# Editing a minibinder against a bacterial RidA family protein

The target was a bacterial RidA family protein.

Target sequence: MSDIKRWQGQAKGRNRAVEHEGIVYTVATAGAPDRAIQEQTRLALQAIDDNLADAGSDKTRLLSVQIFLEDMDQKSAMDEVWCDWVGEDWQGWPQRACVGAKLAPNTLVEIVVTAAKN

Starting binder sequence: SDEGLTPAELLAKATDNYEFWQEILLPKIPNLRAEIAAKKAALKDPGLSPEARAETKEEIAGAKKKIEISKRMLKDAKKKFIRKATKYLAQI

Predicted starting complex, target first:
């Protein structure tokens, strides 16, 4: 019997979230190719909030985060949104990497998250 | 970044941030409430399998959590906006 739980998204070939043994895995982009980096980051994080909530988790339970940016010159603008979203309590902060990568057309940011289930 | 911005520009930025969250979250809450109502109605079907019933109940719980998150985000965004607007208006 499989104890892997999956939440189907819109995309073929991948789920928007997976949970196994109390660990939730999710990923998001903005889905809004005409918005600037701050708005795309906010939309991606809102999608992360939704996926975590569906999987029985929340942003106080983050473990690991990887952020991919199309343009690393935009890192400080992305980080402004990230720091506002994650909050000021260091005990709730994940470990994080942020690296440059070629992303799908007009996608400025992609955020990959693991979190502990509640 | 706030670096190099005048108080008026900082106020405009704070206003834009709050308006962005209102644009996204204000319609989201009634949409989630409608989703919950539809799923509660679906639970009244006596032909619903135990597995489908359990899944629907989990979806309702998730939607309720999303409503609570959205409400907290709007409240926090309003508090941050009022604090920043008060600060920047004092610097004119």
């Amino acid at each position: 019997m499989s104890d892997i739980k999956r939440w189907q998204g819109q995309a073929k070939g991948r789920n928007r979230a997976v949970e196994h043994e109390g660990i939730v895995y999710t990923v998001a982009t903005a889905g809004a190719p005409d918005r600037a980096i701050q708005e795309q980051t906010r939309l991606a994080l809102q999608a992360i909030d939704d996926n975590l909530a569906d999987a029985g988790s929340d942003k106080t339970r983050l473990l690991s985060v990887q952020i991919f940016l199309e343009d690393m010159d935009q890192k400080s603008a992305m980080d402004e949104v990230w720091c506002d979203w994650v909050g000021e309590d260091w005990q709730g902060w994940p470990q994080r990497a942020c690296v440059g990568a070629k992303l799908a057309p007009n996608t400025l940011v992609e955020i990959v998250v693991t979190a502990a289930k509640n | 970044s706030d670096e190099g911005l005048t108080p008026a520009e900082l106020l405009a930025k704070a206003t834009d941030n709050y308006e962005f969250w209102q644009e996204i979250l204000l319609p989201k809450i009634p949409n989630l409430r409608a989703e919950i109502a539809a799923k509660k109605a679906a639970l009244k079907d006596p032909g619903l399998s135990p597995e489908a019933r359990a899944e629907t109940k989990e979806e309702i719980a998730g939607a309720k959590k999303k409503i609570e998150i959205s409400k907290r985000m709007l409240k926090d965004a309003k508090k941050k906006f009022i604090r920043k607007a008060t600060k920047y208006l004092a610097q004119i």

Every structure, and every gain, loss or tie reported here, was computed rather than measured.

## Trial 1: F20W

F20W enlarged a ring in the binder's first helix that lay against target E39, R42 and L43. Against the starting design, the variant lost heavily on predicted affinity and was discarded. No reliable bound arrangement emerged, suggesting that the indole was too bulky for this site.

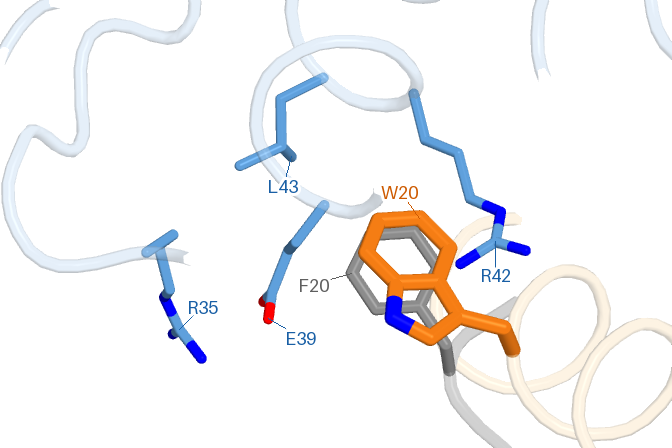
F20W beside target R35, E39, R42 and L43, with the old side chain in gray, the new one in orange and target residues in blue. Only one of the repeated predictions is pictured each time, with dashes for its possible hydrogen bonds; the text goes by what most predictions agree on, which may be fewer bonds.

## Trial 2: L25T

L25T replaced a first-helix leucine that grazed target Q46. It yielded a looser predicted binder and was dropped. T25 hydrogen-bonded to Q46, and binder K28 settled against the same residue. These gains may have been outweighed by threonine's β-branching, which suits helices poorly.

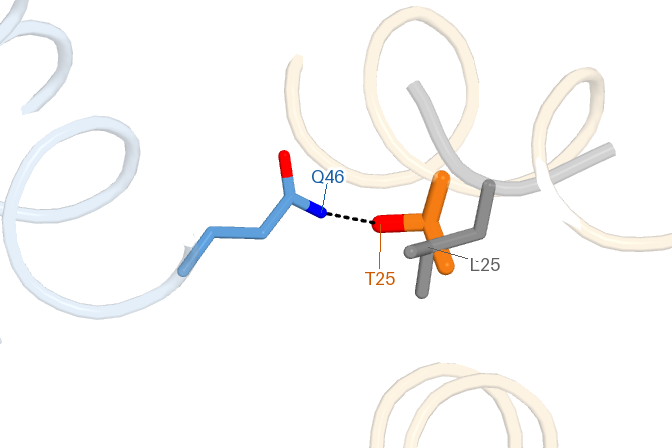
L25T beside target Q46.

## Trial 3: E23L

Binder E23, in the first helix, formed a salt bridge with R35 on a target loop. The E23L variant underperformed the starting design in the prediction and was set aside. Leucine made no lasting target contact, and a hydrophobic side chain may have been unwelcome in this charged neighborhood.

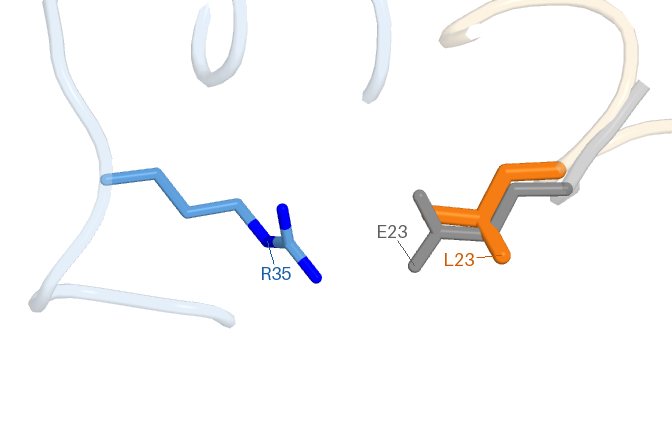
E23L beside target R35.

## Trial 4: K80R

K80R altered a lysine in the binder's second helix that paired with target D84. Upon this edit, the complex was predicted to form far less readily, so lysine stayed. The binder could not be placed with confidence. Since the charge was preserved, arginine's larger, flatter end group may have been the difficulty.

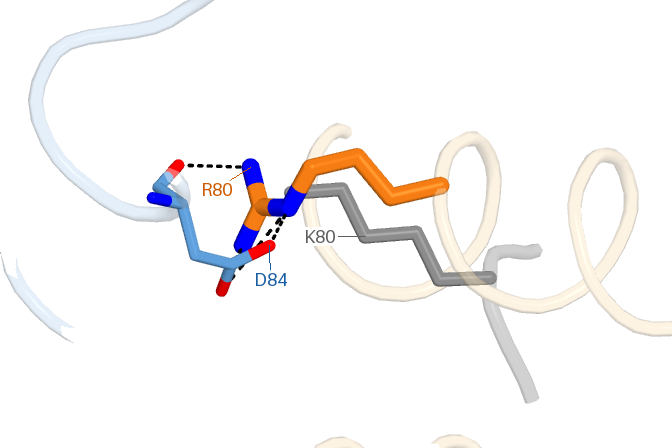
K80R beside target D84.

## Trial 5: M73K

Binder M73, in the second helix, brushed target D49. With M73K, predicted affinity rose, and the variant became the best design so far. K73 formed a salt bridge with D49, probably helping by offering the carboxylate an opposite charge on a similarly long, flexible side chain.

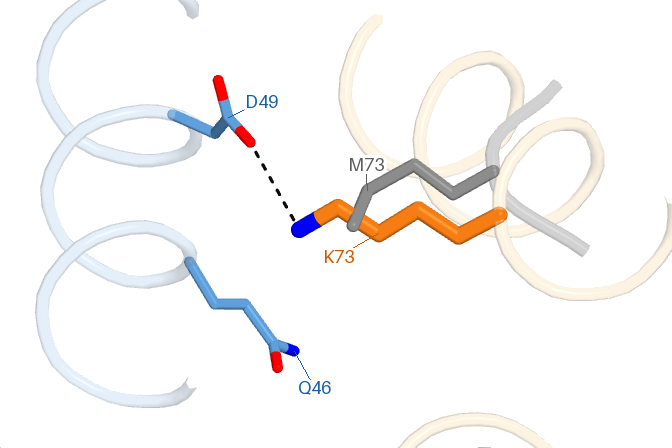
M73K beside target Q46 and D49.

## Trial 6: A54E

A54E added a negative charge at a second-helix position with no persistent target contact. Against the best design so far, the variant tied on predicted affinity and was not kept. The glutamate found no partner either, consistent with a position outside the interface.

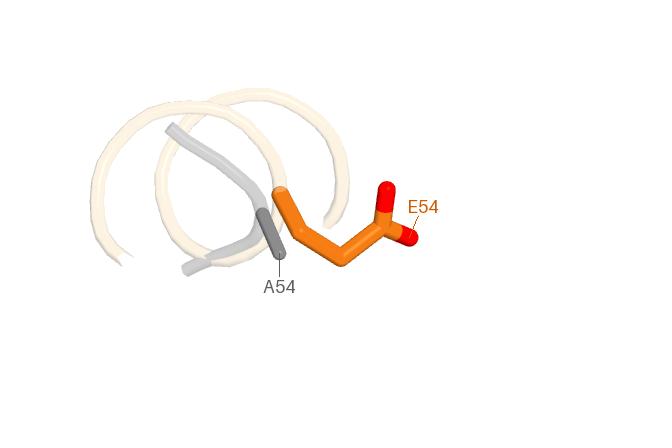
A54E, with no target residue near enough to draw.

## Trial 7: G62A

Binder G62, in the second helix, lightly touched target A53 and D54. G62A yielded a tighter predicted binder and was carried forward with M73K. The contact stayed light, but binder K66 now rested against target A53, and binder D2 no longer lay near the like-charged target E80. Alanine favors helices more than glycine does and may have steadied this segment.

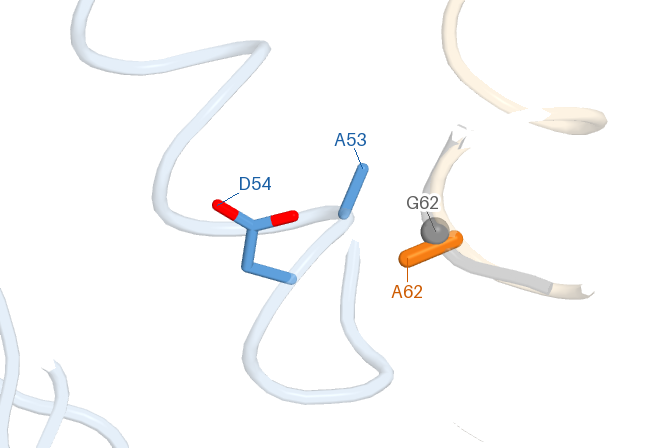
G62A beside target A53 and D54.

## Trial 8: A54E

A54E was tried again, now on the binder carrying G62A+M73K, where the alanine still had no stable target contact. In the prediction, the variant performed like the best design so far and was left behind. E54 again engaged nothing, and a new contact between binder W21 and target Q46 brought no evident benefit.

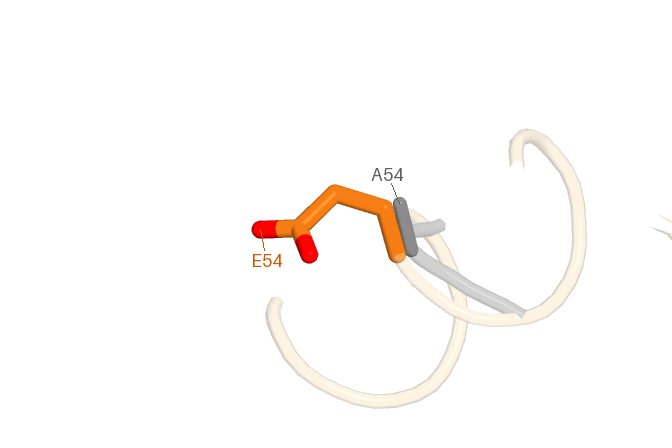
A54E, with no target residue close enough to show.

## Trial 9: A62V

A62V enlarged the binder alanine that skimmed target A53 and D54. Upon this edit, the modelled complex formed less readily, and alanine was retained. Valine pressed more fully against both residues, but binder E58 lost its salt bridge to target K5. The position apparently had room for a methyl group, whereas a branched side chain may have crowded the target or strained the helix.

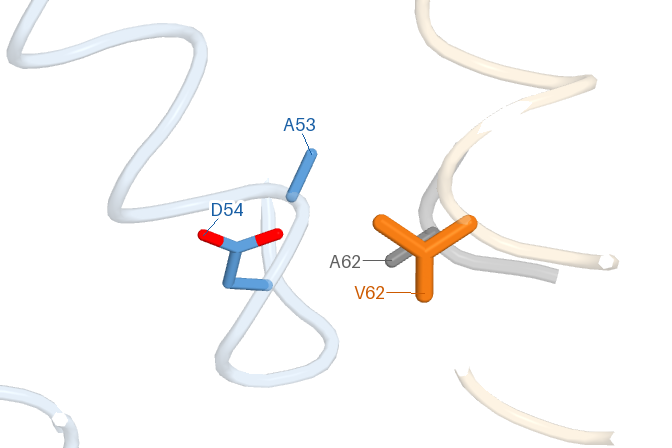
A62V beside target A53 and D54.

## Trial 10: R72E

R72E reversed the charge of a second-helix residue that had no sustained target contact. With this edit, predicted affinity rose, and G62A+R72E+M73K became the best design so far. E72 also stayed clear of the target, and the only new proximity put binder D76 near the like-charged target D84. The contacts did not explain the gain, though a better charge balance along the lysine-rich helix was possible.

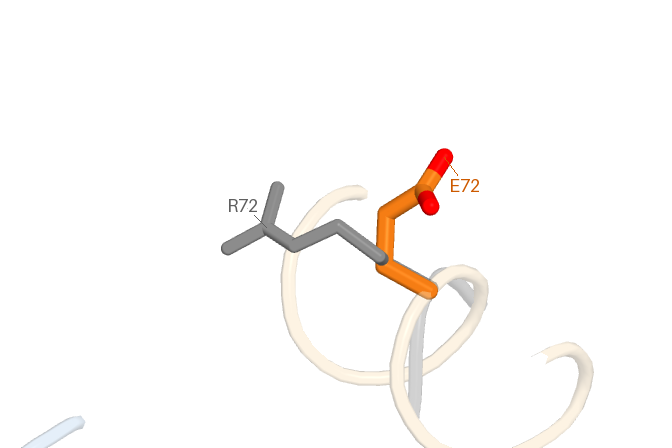
R72E, with no target residue within drawing range.

## Trial 11: K28P

Binder K28, in the first helix, made a salt bridge with target D50. Against the best design so far, K28P lost on predicted affinity and was rejected. Proline held no contact with the target. The missing charge pair was a likely cause, although proline could also have distorted the helix.

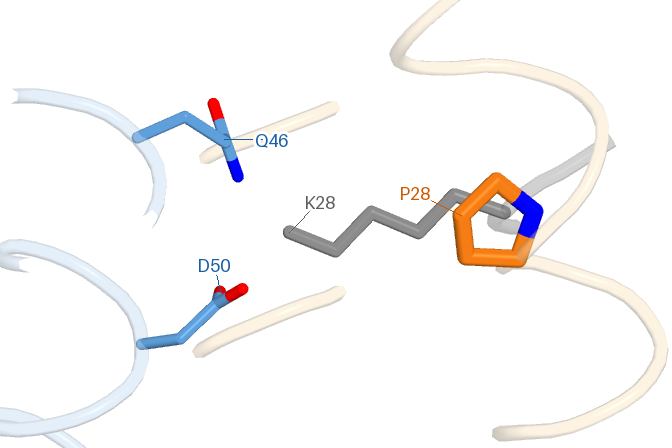
K28P beside target Q46 and D50.

## Trial 12: L25I

L25I exchanged the binder leucine at the edge of target Q46 for its isomer. It yielded a much looser predicted binder and was discarded. Isoleucine touched Q46 just as lightly, so the contacts offered no explanation. Both replacements here were β-branched, suggesting that leucine's shape mattered to the binder's own helix or packing.

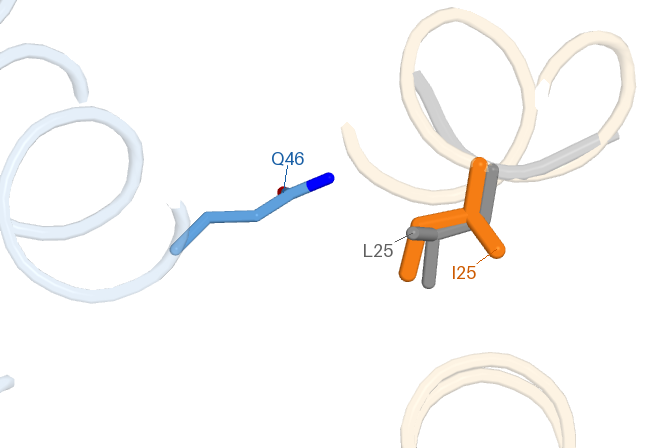
L25I beside target Q46.

## Trial 13: E23P

E23P replaced the binder glutamate paired with target R35. The variant was predicted to perform like the best design so far and was not adopted. P23 had no regular target contact and binder I24 left target L43, while binder K13 gained a salt bridge to target E80. That pair may have compensated. In any case, losing the R35 bridge was not always costly, so it could not alone account for the E23L result.

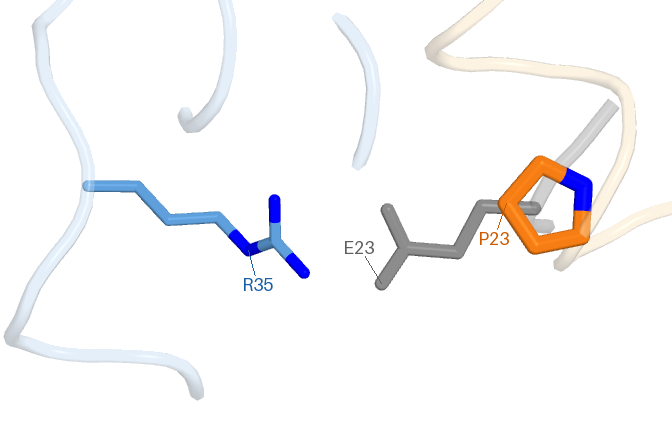
E23P beside target R35.

## Trial 14: F20Q

F20Q put a polar side chain in place of the binder ring lying on target E39, R42 and L43. Upon this edit, the complex was computed to form about as readily, and phenylalanine stayed. Q20 lost L43 but still lay against E39 and R42, and its hydrogen bond to R42 perhaps made up the difference. Elsewhere in the binder, K13 paired with target E80, D2 approached that same acid, and E23 gave up target R35 and lay near the like-charged E39.

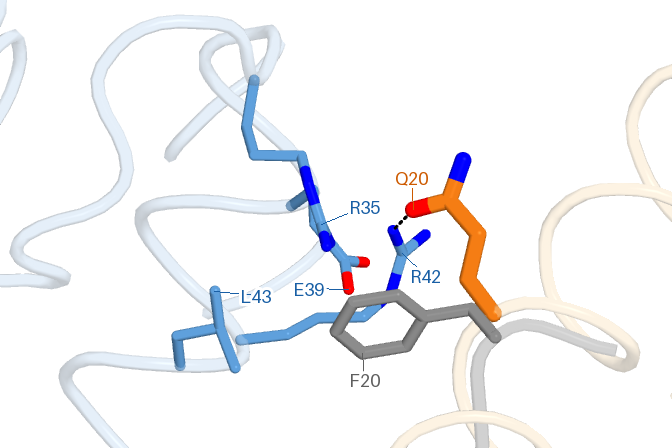
F20Q beside target R35, E39, R42 and L43.

## Trial 15: F20Y

F20Y added a hydroxyl to the same binder ring, which covered target E39, R42 and L43. With this edit, predicted affinity fell sharply, and the variant was dropped. Y20 kept only R42, and binder K65 lost its packing and salt bridge with target D58. Taken with the tryptophan and glutamine results, this suggested a site that tolerated polarity but nothing larger than phenylalanine.

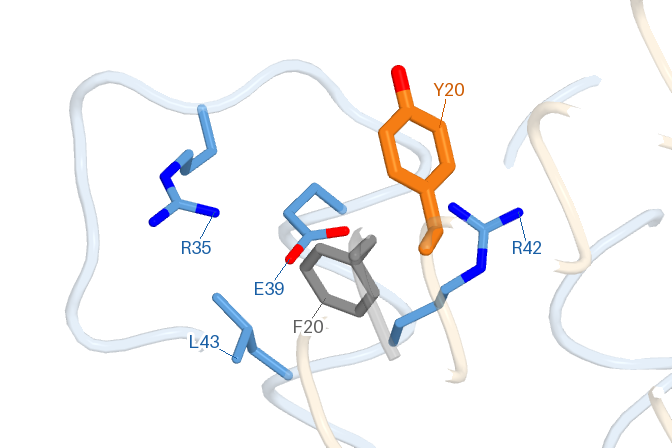
F20Y beside target R35, E39, R42 and L43.

## Trial 16: K80V

K80V removed the binder charge that paired with target D84. Against the best design so far, the variant lost on predicted affinity and was not kept. Valine only grazed target R42, while binder E23 and I24 lost target R35 and L43, respectively. Since arginine had also fared poorly, the position seemed to need both lysine's charge and its slender shape.

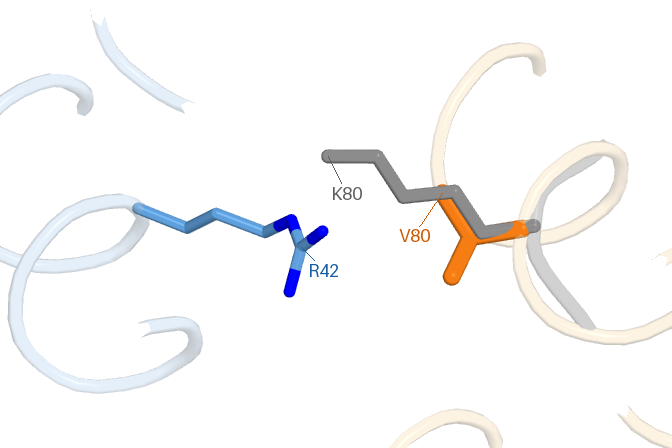
K80V beside target R42, with the old binder laid onto the new pose.

## Trial 17: W21E

Binder W21, in the first helix, lay against target R42. W21E yielded a looser predicted binder and was set aside. E21 kept that contact and added a salt bridge to R42, while binder K28 met target Q46 and binder D76 no longer sat near target D84. These seemingly helpful changes probably could not replace the broad indole surface, which suits an arginine side chain well.

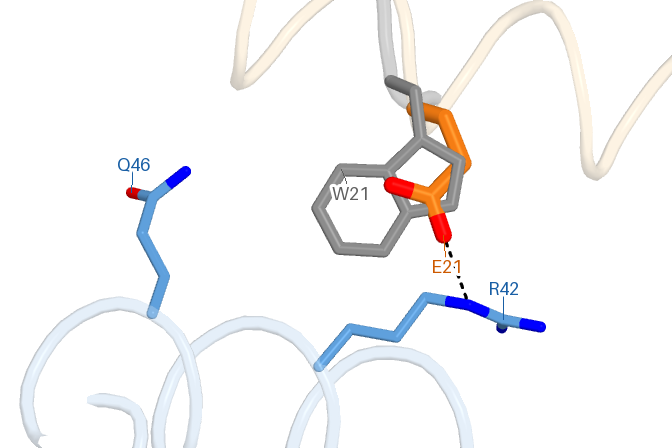
W21E beside target R42 and Q46.

## The resulting design

The best design overall carried G62A+R72E+M73K. It was predicted to bind far better than the starting design, with a confidently modelled interface.

Final binder sequence: SDEGLTPAELLAKATDNYEFWQEILLPKIPNLRAEIAAKKAALKDPGLSPEARAETKEEIAAAKKKIEISKEKLKDAKKKFIRKATKYLAQI

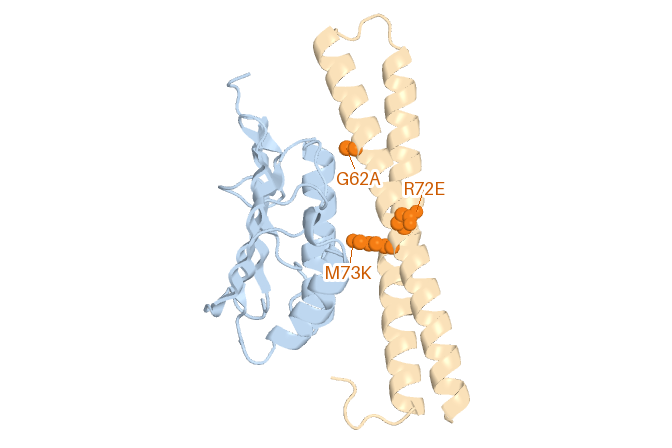
The whole final complex, with the target in pale blue, the binder in pale orange and the side chains that differ from the start as orange spheres.

## What the target wants from a binder

The predictions favor a first helix that covers target E39, R42 and L43. Binder N17 hydrogen-bonded to R42, W21 lay against it, I24 met L43, and F20 spanned all three. Position 21 did better with tryptophan than with an acid, and position 20 accepted phenylalanine or glutamine. Binder E23 paired with target R35, but proline could stand in for it.

They also favor lysines facing the target's aspartates: binder K28 with D50, K65 with D58, K66 with D54 and K80 with D84. Of these, only K28 and K80 were varied. Lysine at binder position 73 helped too, although its bridge to target D49 was not among the final model's contacts. At the margins and beyond, the predictions favor alanine at 62, leucine at 25 and glutamate at 72.

The changes to avoid in the binder are larger rings at 20, β-branched residues at 25 or 62, leucine at 23, proline at 28, and arginine or valine at 80. An added hydrogen bond, salt bridge or closer contact did not by itself ensure better predicted binding.